# Engineering a nanobody against a STAS domain protein

How can a binder grip a surface that offers little exposed hydrocarbon and a great deal of charge? The site considered here, on a STAS domain-containing protein from Desulfobacterales, spans several β-strands and their adjoining loops. A few aliphatic side chains lie among polar and mostly acidic neighbors, so a partner must cover the nonpolar patches while accommodating the charges around them.

Target sequence: MDTEIVKNEKDGFALLSIIGSFSIYEATRLRDEFIRCFDAHKGLILDLGEVSECDTAGVQLLCSARRTAQNEGKGFAIEKPSKSVINAVTSIGLDSGEVLEIQRLSREALFATPPEG

Starting nanobody (VHH): EVQLVESGGGVVQPGGSLRLSCAASGSTSNIRAMAWYRQAPGKQRELVALILSGGTTNSADSVKGRFTISRVNAKDTVYLQMNSLRPEDTALYYCYMLRRVGGELTKYWGQGTLVTVSS

Residues are numbered sequentially along each chain, not by an antibody convention. All structures are models, and every statement about binding is a prediction drawn from them, not a measurement.

In the starting model, binder residues L52, L98 and L105 gather around the target's I19, while binder L47 and L50 cover its V6. Binder R32, S53 and G54 make polar contacts with the target's E50, and binder Y96 and K107 with its E4. Each design below makes one substitution in the baseline, the best design up to that point.

1. L105→Y, in CDR3, sends computed binding sharply down. The binder's leucine rests against target D2, T3 and I19, whereas the tyrosine variant cannot be placed on the target with confidence. A rigid ring tipped with a hydroxyl may fit poorly in a space that suits a flexible aliphatic group.

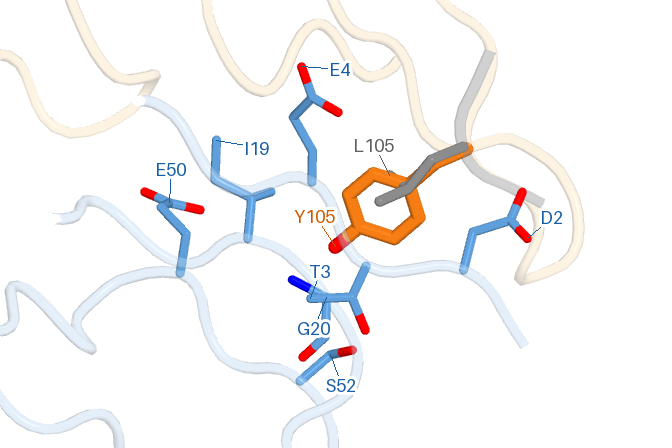
Binder L105→Y laid onto the baseline pose near target D2, T3 and I19, with the old side chain gray, the new one orange and target residues blue. Only one of the repeated predictions is pictured each time, with dashes for its possible hydrogen bonds; only those that persist from model to model count as bonds in the text.

2. G54→F, in CDR2, is predicted to be severely damaging. The glycine backbone hydrogen-bonds to target E50, and with phenylalanine no reliable binding mode emerges. Glycine allows close approach and unusual backbone angles, and a bulky side chain plausibly takes away one or both.

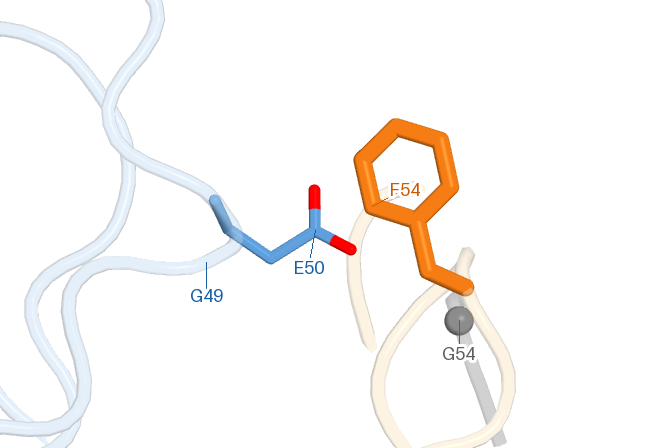
Binder G54→F beside target G49 and E50.

3. With L52→F, also in CDR2, the design underperforms badly in silico. The leucine lies against target I19 and E50, but the variant's placement is uncertain. Because both side chains are hydrophobic, size or shape is the likely difficulty.

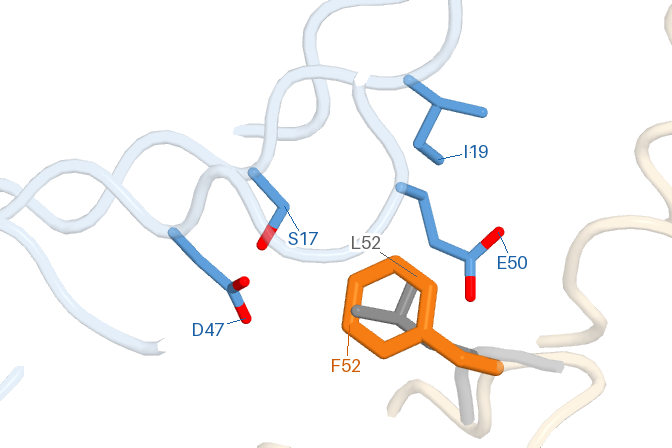
Binder L52→F with target S17, I19, D47 and E50.

4. L105→T is predicted to diminish binding greatly, and the model settles on no dependable complex. Threonine is shorter and more polar than leucine and probably cannot span target D2, T3 and I19. Together with design 1, this suggests that merely reducing bulk is no solution here.

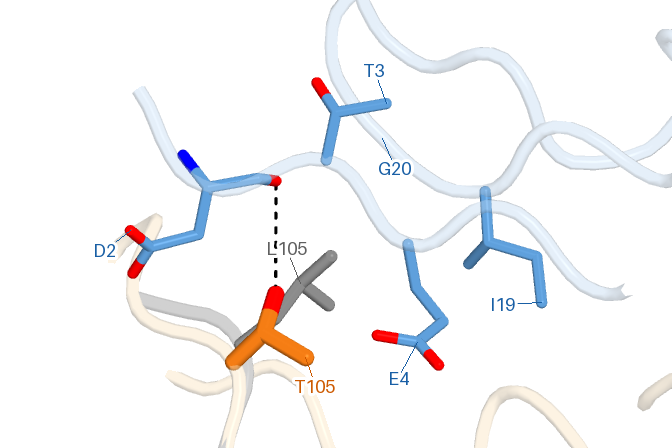
Binder L105→T near target D2, T3, E4 and I19.

5. Computed binding drops steeply with T56→I in CDR2. The threonine hydrogen-bonds to target K80, while the isoleucine variant has no trustworthy docked structure. Isoleucine keeps the β-branch but replaces the hydroxyl with hydrocarbon, which may be unwelcome next to the target's charged D47 and K80.

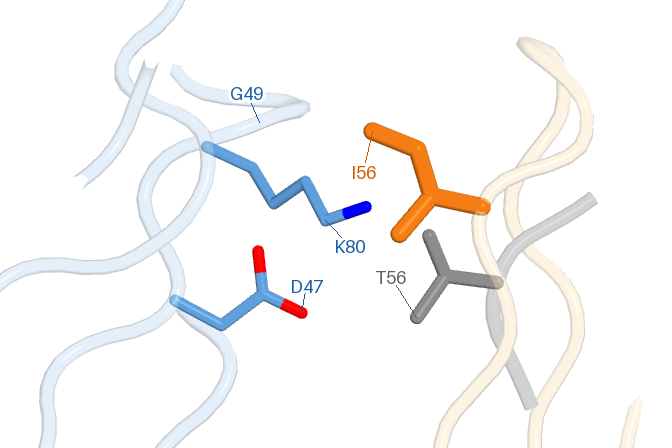
Binder T56→I among target D47, G49 and K80.

6. T56→S is predicted to be tolerated, with essentially no change, and the starting design remains the baseline. Serine only grazes target D47 and K80, without the threonine's hydrogen bond. That particular bond therefore seems dispensable, and the trouble with isoleucine more likely lies in its nonpolar bulk.

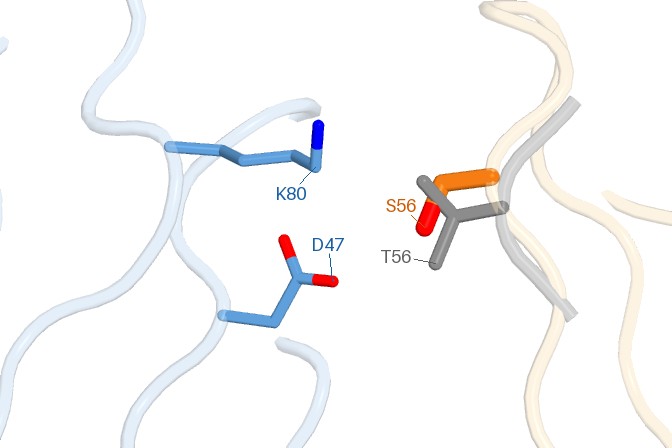
Binder T56→S beside target D47 and K80.

7. L98→F, in CDR3, falls far below the baseline in silico. The leucine sits against target E4 and I19, and the phenylalanine variant yields no credible arrangement of the two proteins. As at binder position 52, the space next to the target's I19 appears ill-suited to an aromatic ring.

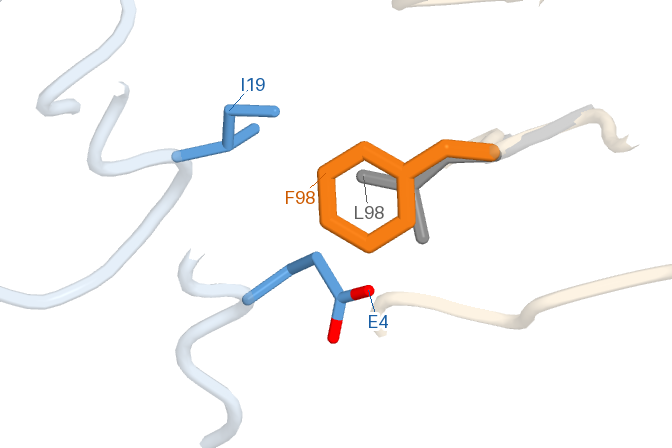
Binder L98→F laid onto the baseline pose, with target E4 and I19.

8. L105→R is predicted to be highly damaging. Leucine's contacts with target D2, T3 and I19 give way to a complex too uncertain to interpret. Although the target's acidic D2 and E4 are nearby, a positive charge apparently cannot replace a compact nonpolar contact.

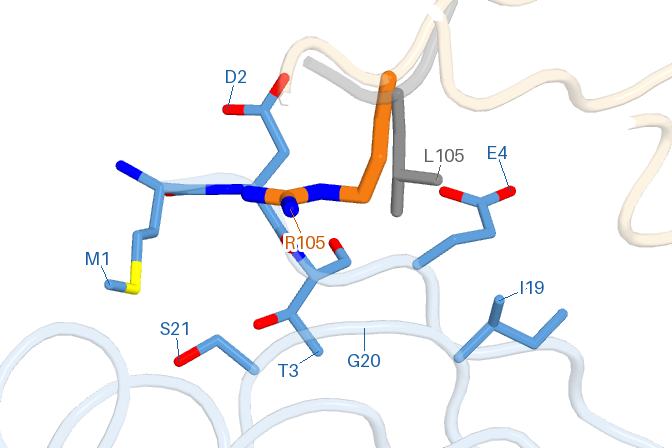
Binder L105→R laid onto the baseline pose, near target D2, T3, E4 and I19.

9. E104→K, in CDR3, makes computed binding go up, and this design becomes the baseline. The glutamate places a negative charge close to target D2, whereas the lysine just brushes target M1 and D2. In addition, binder L105 gains a backbone-to-backbone hydrogen bond with the target's M1, and binder K107 comes to rest against that residue. The benefit probably arises from relieving repulsion and letting the loop settle against the target's N-terminus, since the lysine forms no salt bridge in this model.

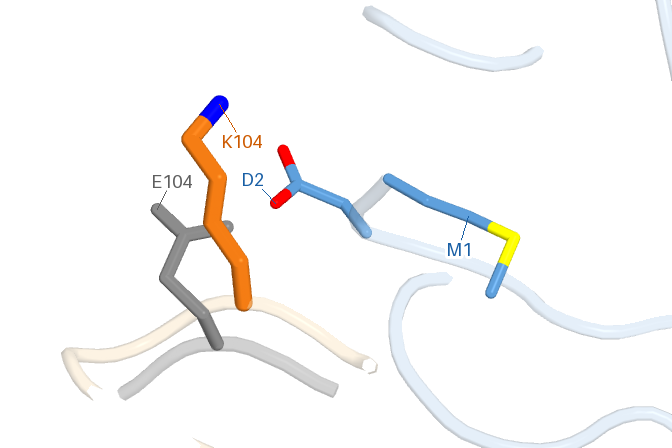
Binder E104→K next to target M1 and D2.

10. L50→P, in CDR2, is predicted to diminish binding drastically. The leucine covers target V6, and the proline variant finds no convincing orientation. Proline has less reach, lacks an amide hydrogen and restricts the backbone, so it may disturb the binder's own strand as well as the contact.

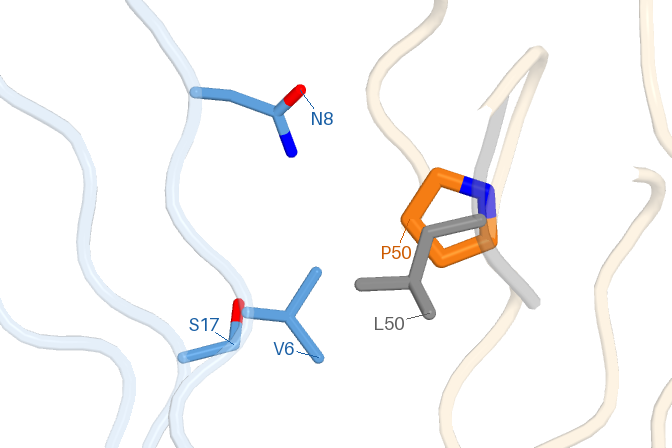
Binder L50→P facing target V6, N8 and S17.

11. L105→R, now in the presence of K104, underperforms by a wide margin in silico. In this baseline the leucine touches target M1, D2, T3 and I19 and makes the backbone hydrogen bond to M1. With arginine, the binding geometry is again unresolved. Reversing the neighboring charge does not appear to relax the preference for leucine.

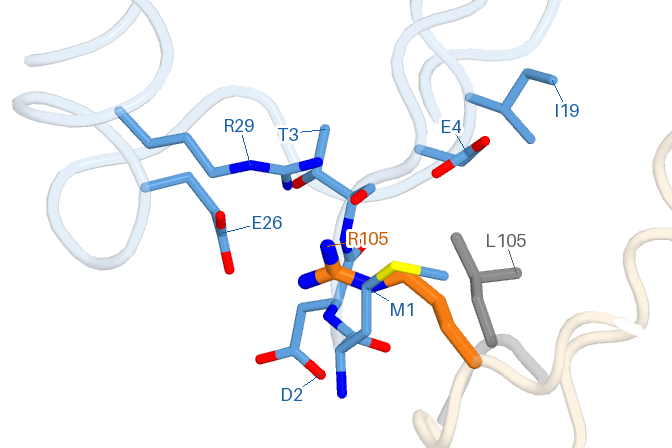
Binder L105→R laid onto the pose of the K104 baseline, near target M1, D2, E4 and I19.

12. N58→Q, in CDR2, is predicted to boost binding and is carried forward alongside K104. Asparagine simply leans on target L15. Glutamine keeps that contact and also hydrogen-bonds to target N8 and S17. Its extra methylene seems to bring the same amide group within reach of polar partners on the strands.

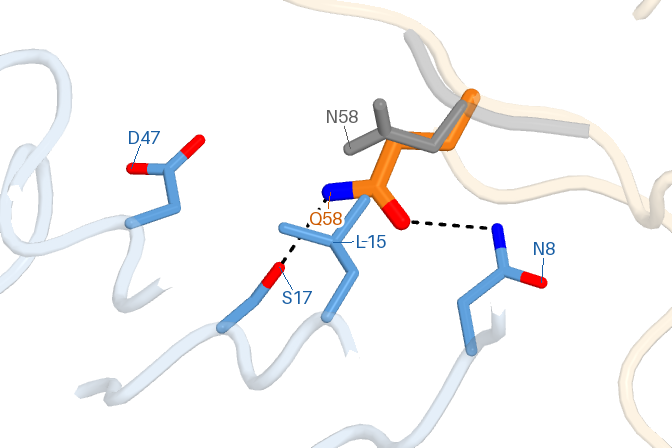
Binder N58→Q with target N8, L15, S17 and D47.

13. T106→I, in CDR3, leaves computed binding about level and is not retained. Neither side chain makes a persistent contact with the target, which probably explains the indifference. The neighboring binder L105 picks up contact with target M1, without a clear benefit.

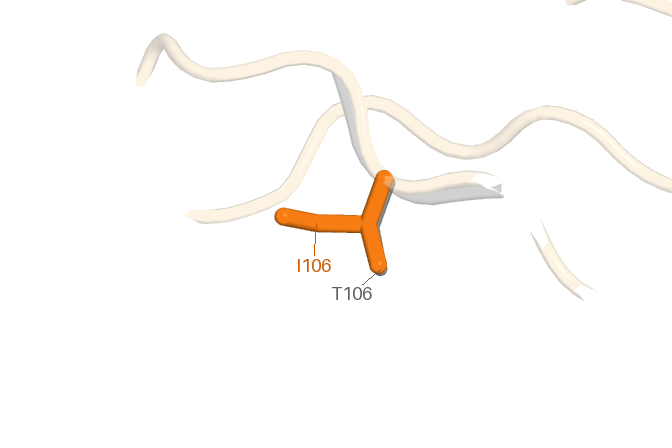
Binder T106→I, with no target residue close enough to be drawn.

14. T56→R outperforms the baseline in silico and joins K104 and Q58 in the new baseline. By this stage the threonine only rests against target K80. Arginine preserves that contact and adds a salt bridge to target D47, although the backbone hydrogen bond from binder G54 to target E50 is lost. The new ion pair apparently outweighs the loss. Unlike isoleucine, arginine ends in a group suited to these charged surroundings.

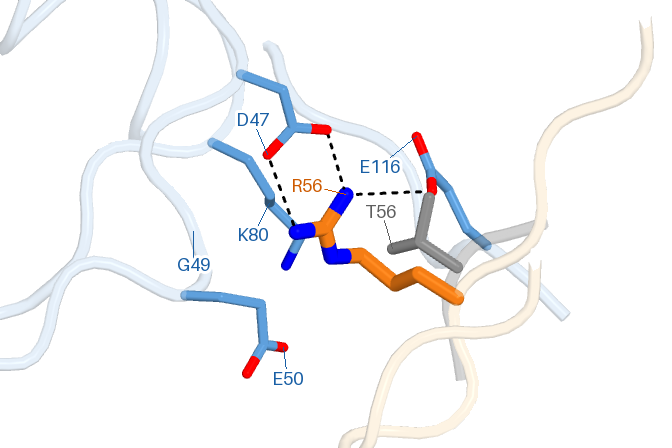
Binder R56 and the threonine it replaces (T56→R), near target D47, E50 and K80.

15. Computed binding goes down with Q58→S. Serine makes only glancing contact with target N8, giving up glutamine's hydrogen bonds to N8 and S17 and its contact with L15. Elsewhere, binder G54 regains its bond to target E50 and binder K104 forms a salt bridge with target D2, but these do not compensate. Polarity without sufficient length seems inadequate at this position.

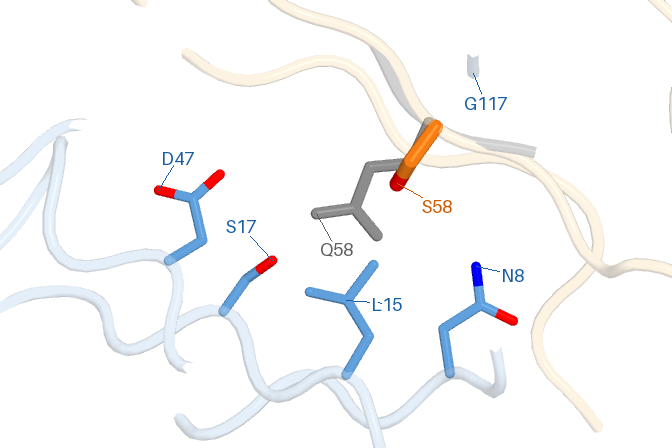
Binder Q58→S near target N8, L15 and S17.

16. Q58→L is predicted to be damaging. Leucine cannot reproduce the amide's hydrogen bonds to target N8 and S17, and it merely skims S17 and D47 instead of lying against L15. Binder S53 also loses its hydrogen bond to target E50. Taken with asparagine and serine, this suggests that position 58 needs both reach and a polar tip.

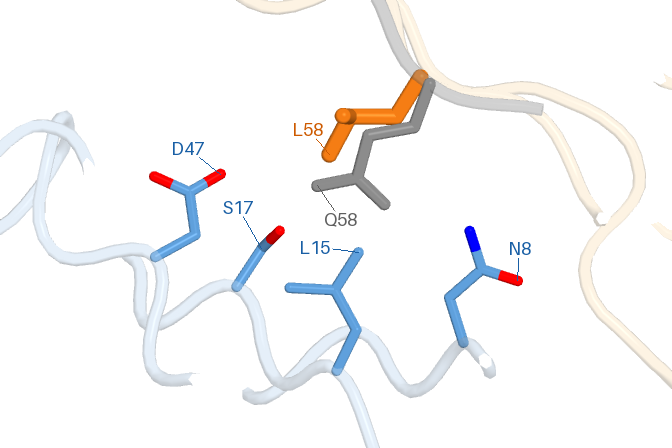
Binder Q58→L with target N8, L15, S17 and D47.

17. L98→I performs on a par with the baseline in silico, so leucine stays. Isoleucine keeps the contacts with target E4 and I19. Binder R32 gains contact with target I19 and binder S53 a backbone hydrogen bond to target E50, with no evident net effect. Compared with phenylalanine in design 7, the result implies that this space accepts different branching more readily than a larger ring.

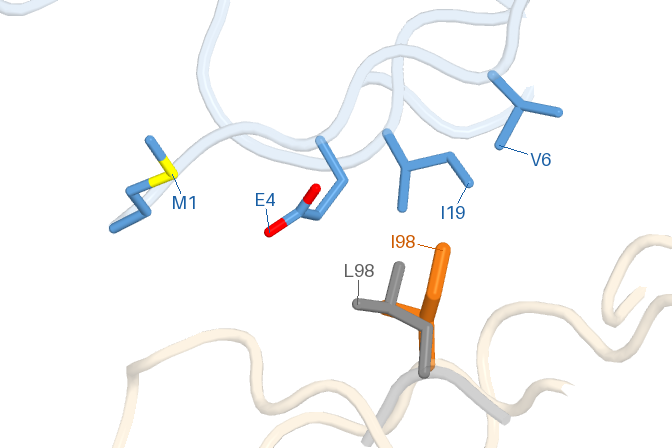
Binder L98→I beside target E4, V6 and I19.

18. S59→H, in CDR2, is predicted to be neutral and is not adopted. Both residues hydrogen-bond to target N8 through the backbone, an interaction that need not depend on the side chain.

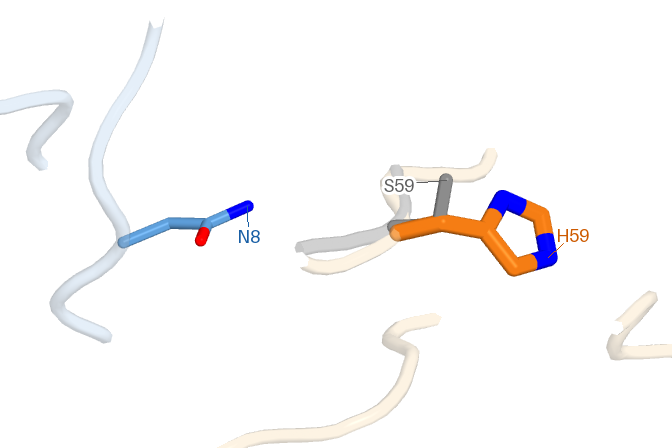
Binder S59→H next to target N8.

The best design overall is design 14, which combines E104→K, N58→Q and T56→R. Its interface is modeled with confidence, and its predicted binding is far better than that of the starting nanobody.

Final sequence: EVQLVESGGGVVQPGGSLRLSCAASGSTSNIRAMAWYRQAPGKQRELVALILSGGRTQSADSVKGRFTISRVNAKDTVYLQMNSLRPEDTALYYCYMLRRVGGKLTKYWGQGTLVTVSS

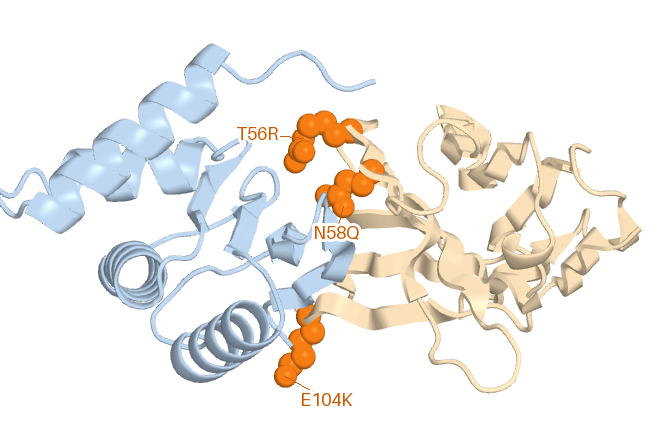
The final complex, with the target pale blue, the binder pale orange and the side chains that differ from the start shown as orange spheres.

What, then, does this target want from a binder? The predictions favor medium-sized aliphatic side chains over its nonpolar patches. In the final model, binder L47 and L50 cover target V6, binder L98 and L105 meet target I19, and binder L52 lies against target E50. Isoleucine also serves at position 98. The substitutions to avoid are phenylalanine at 52, 54 or 98, proline at 50, and tyrosine, threonine or arginine at 105.

Around that center, the predictions favor polar groups long enough to reach a partner: binder Q58 for target N8 and S17, and binder R56 for target D47. Serine or leucine at 58 and isoleucine at 56 are disfavored. Near the target's D2, lysine is preferred to glutamate at binder position 104. The bonds from binder R32 and S53 to target E50, and from binder Y96 to target E4, persist in the final model, though their individual value is untested. Binder positions 59 and 106 appear more permissive, each on the evidence of a single substitution.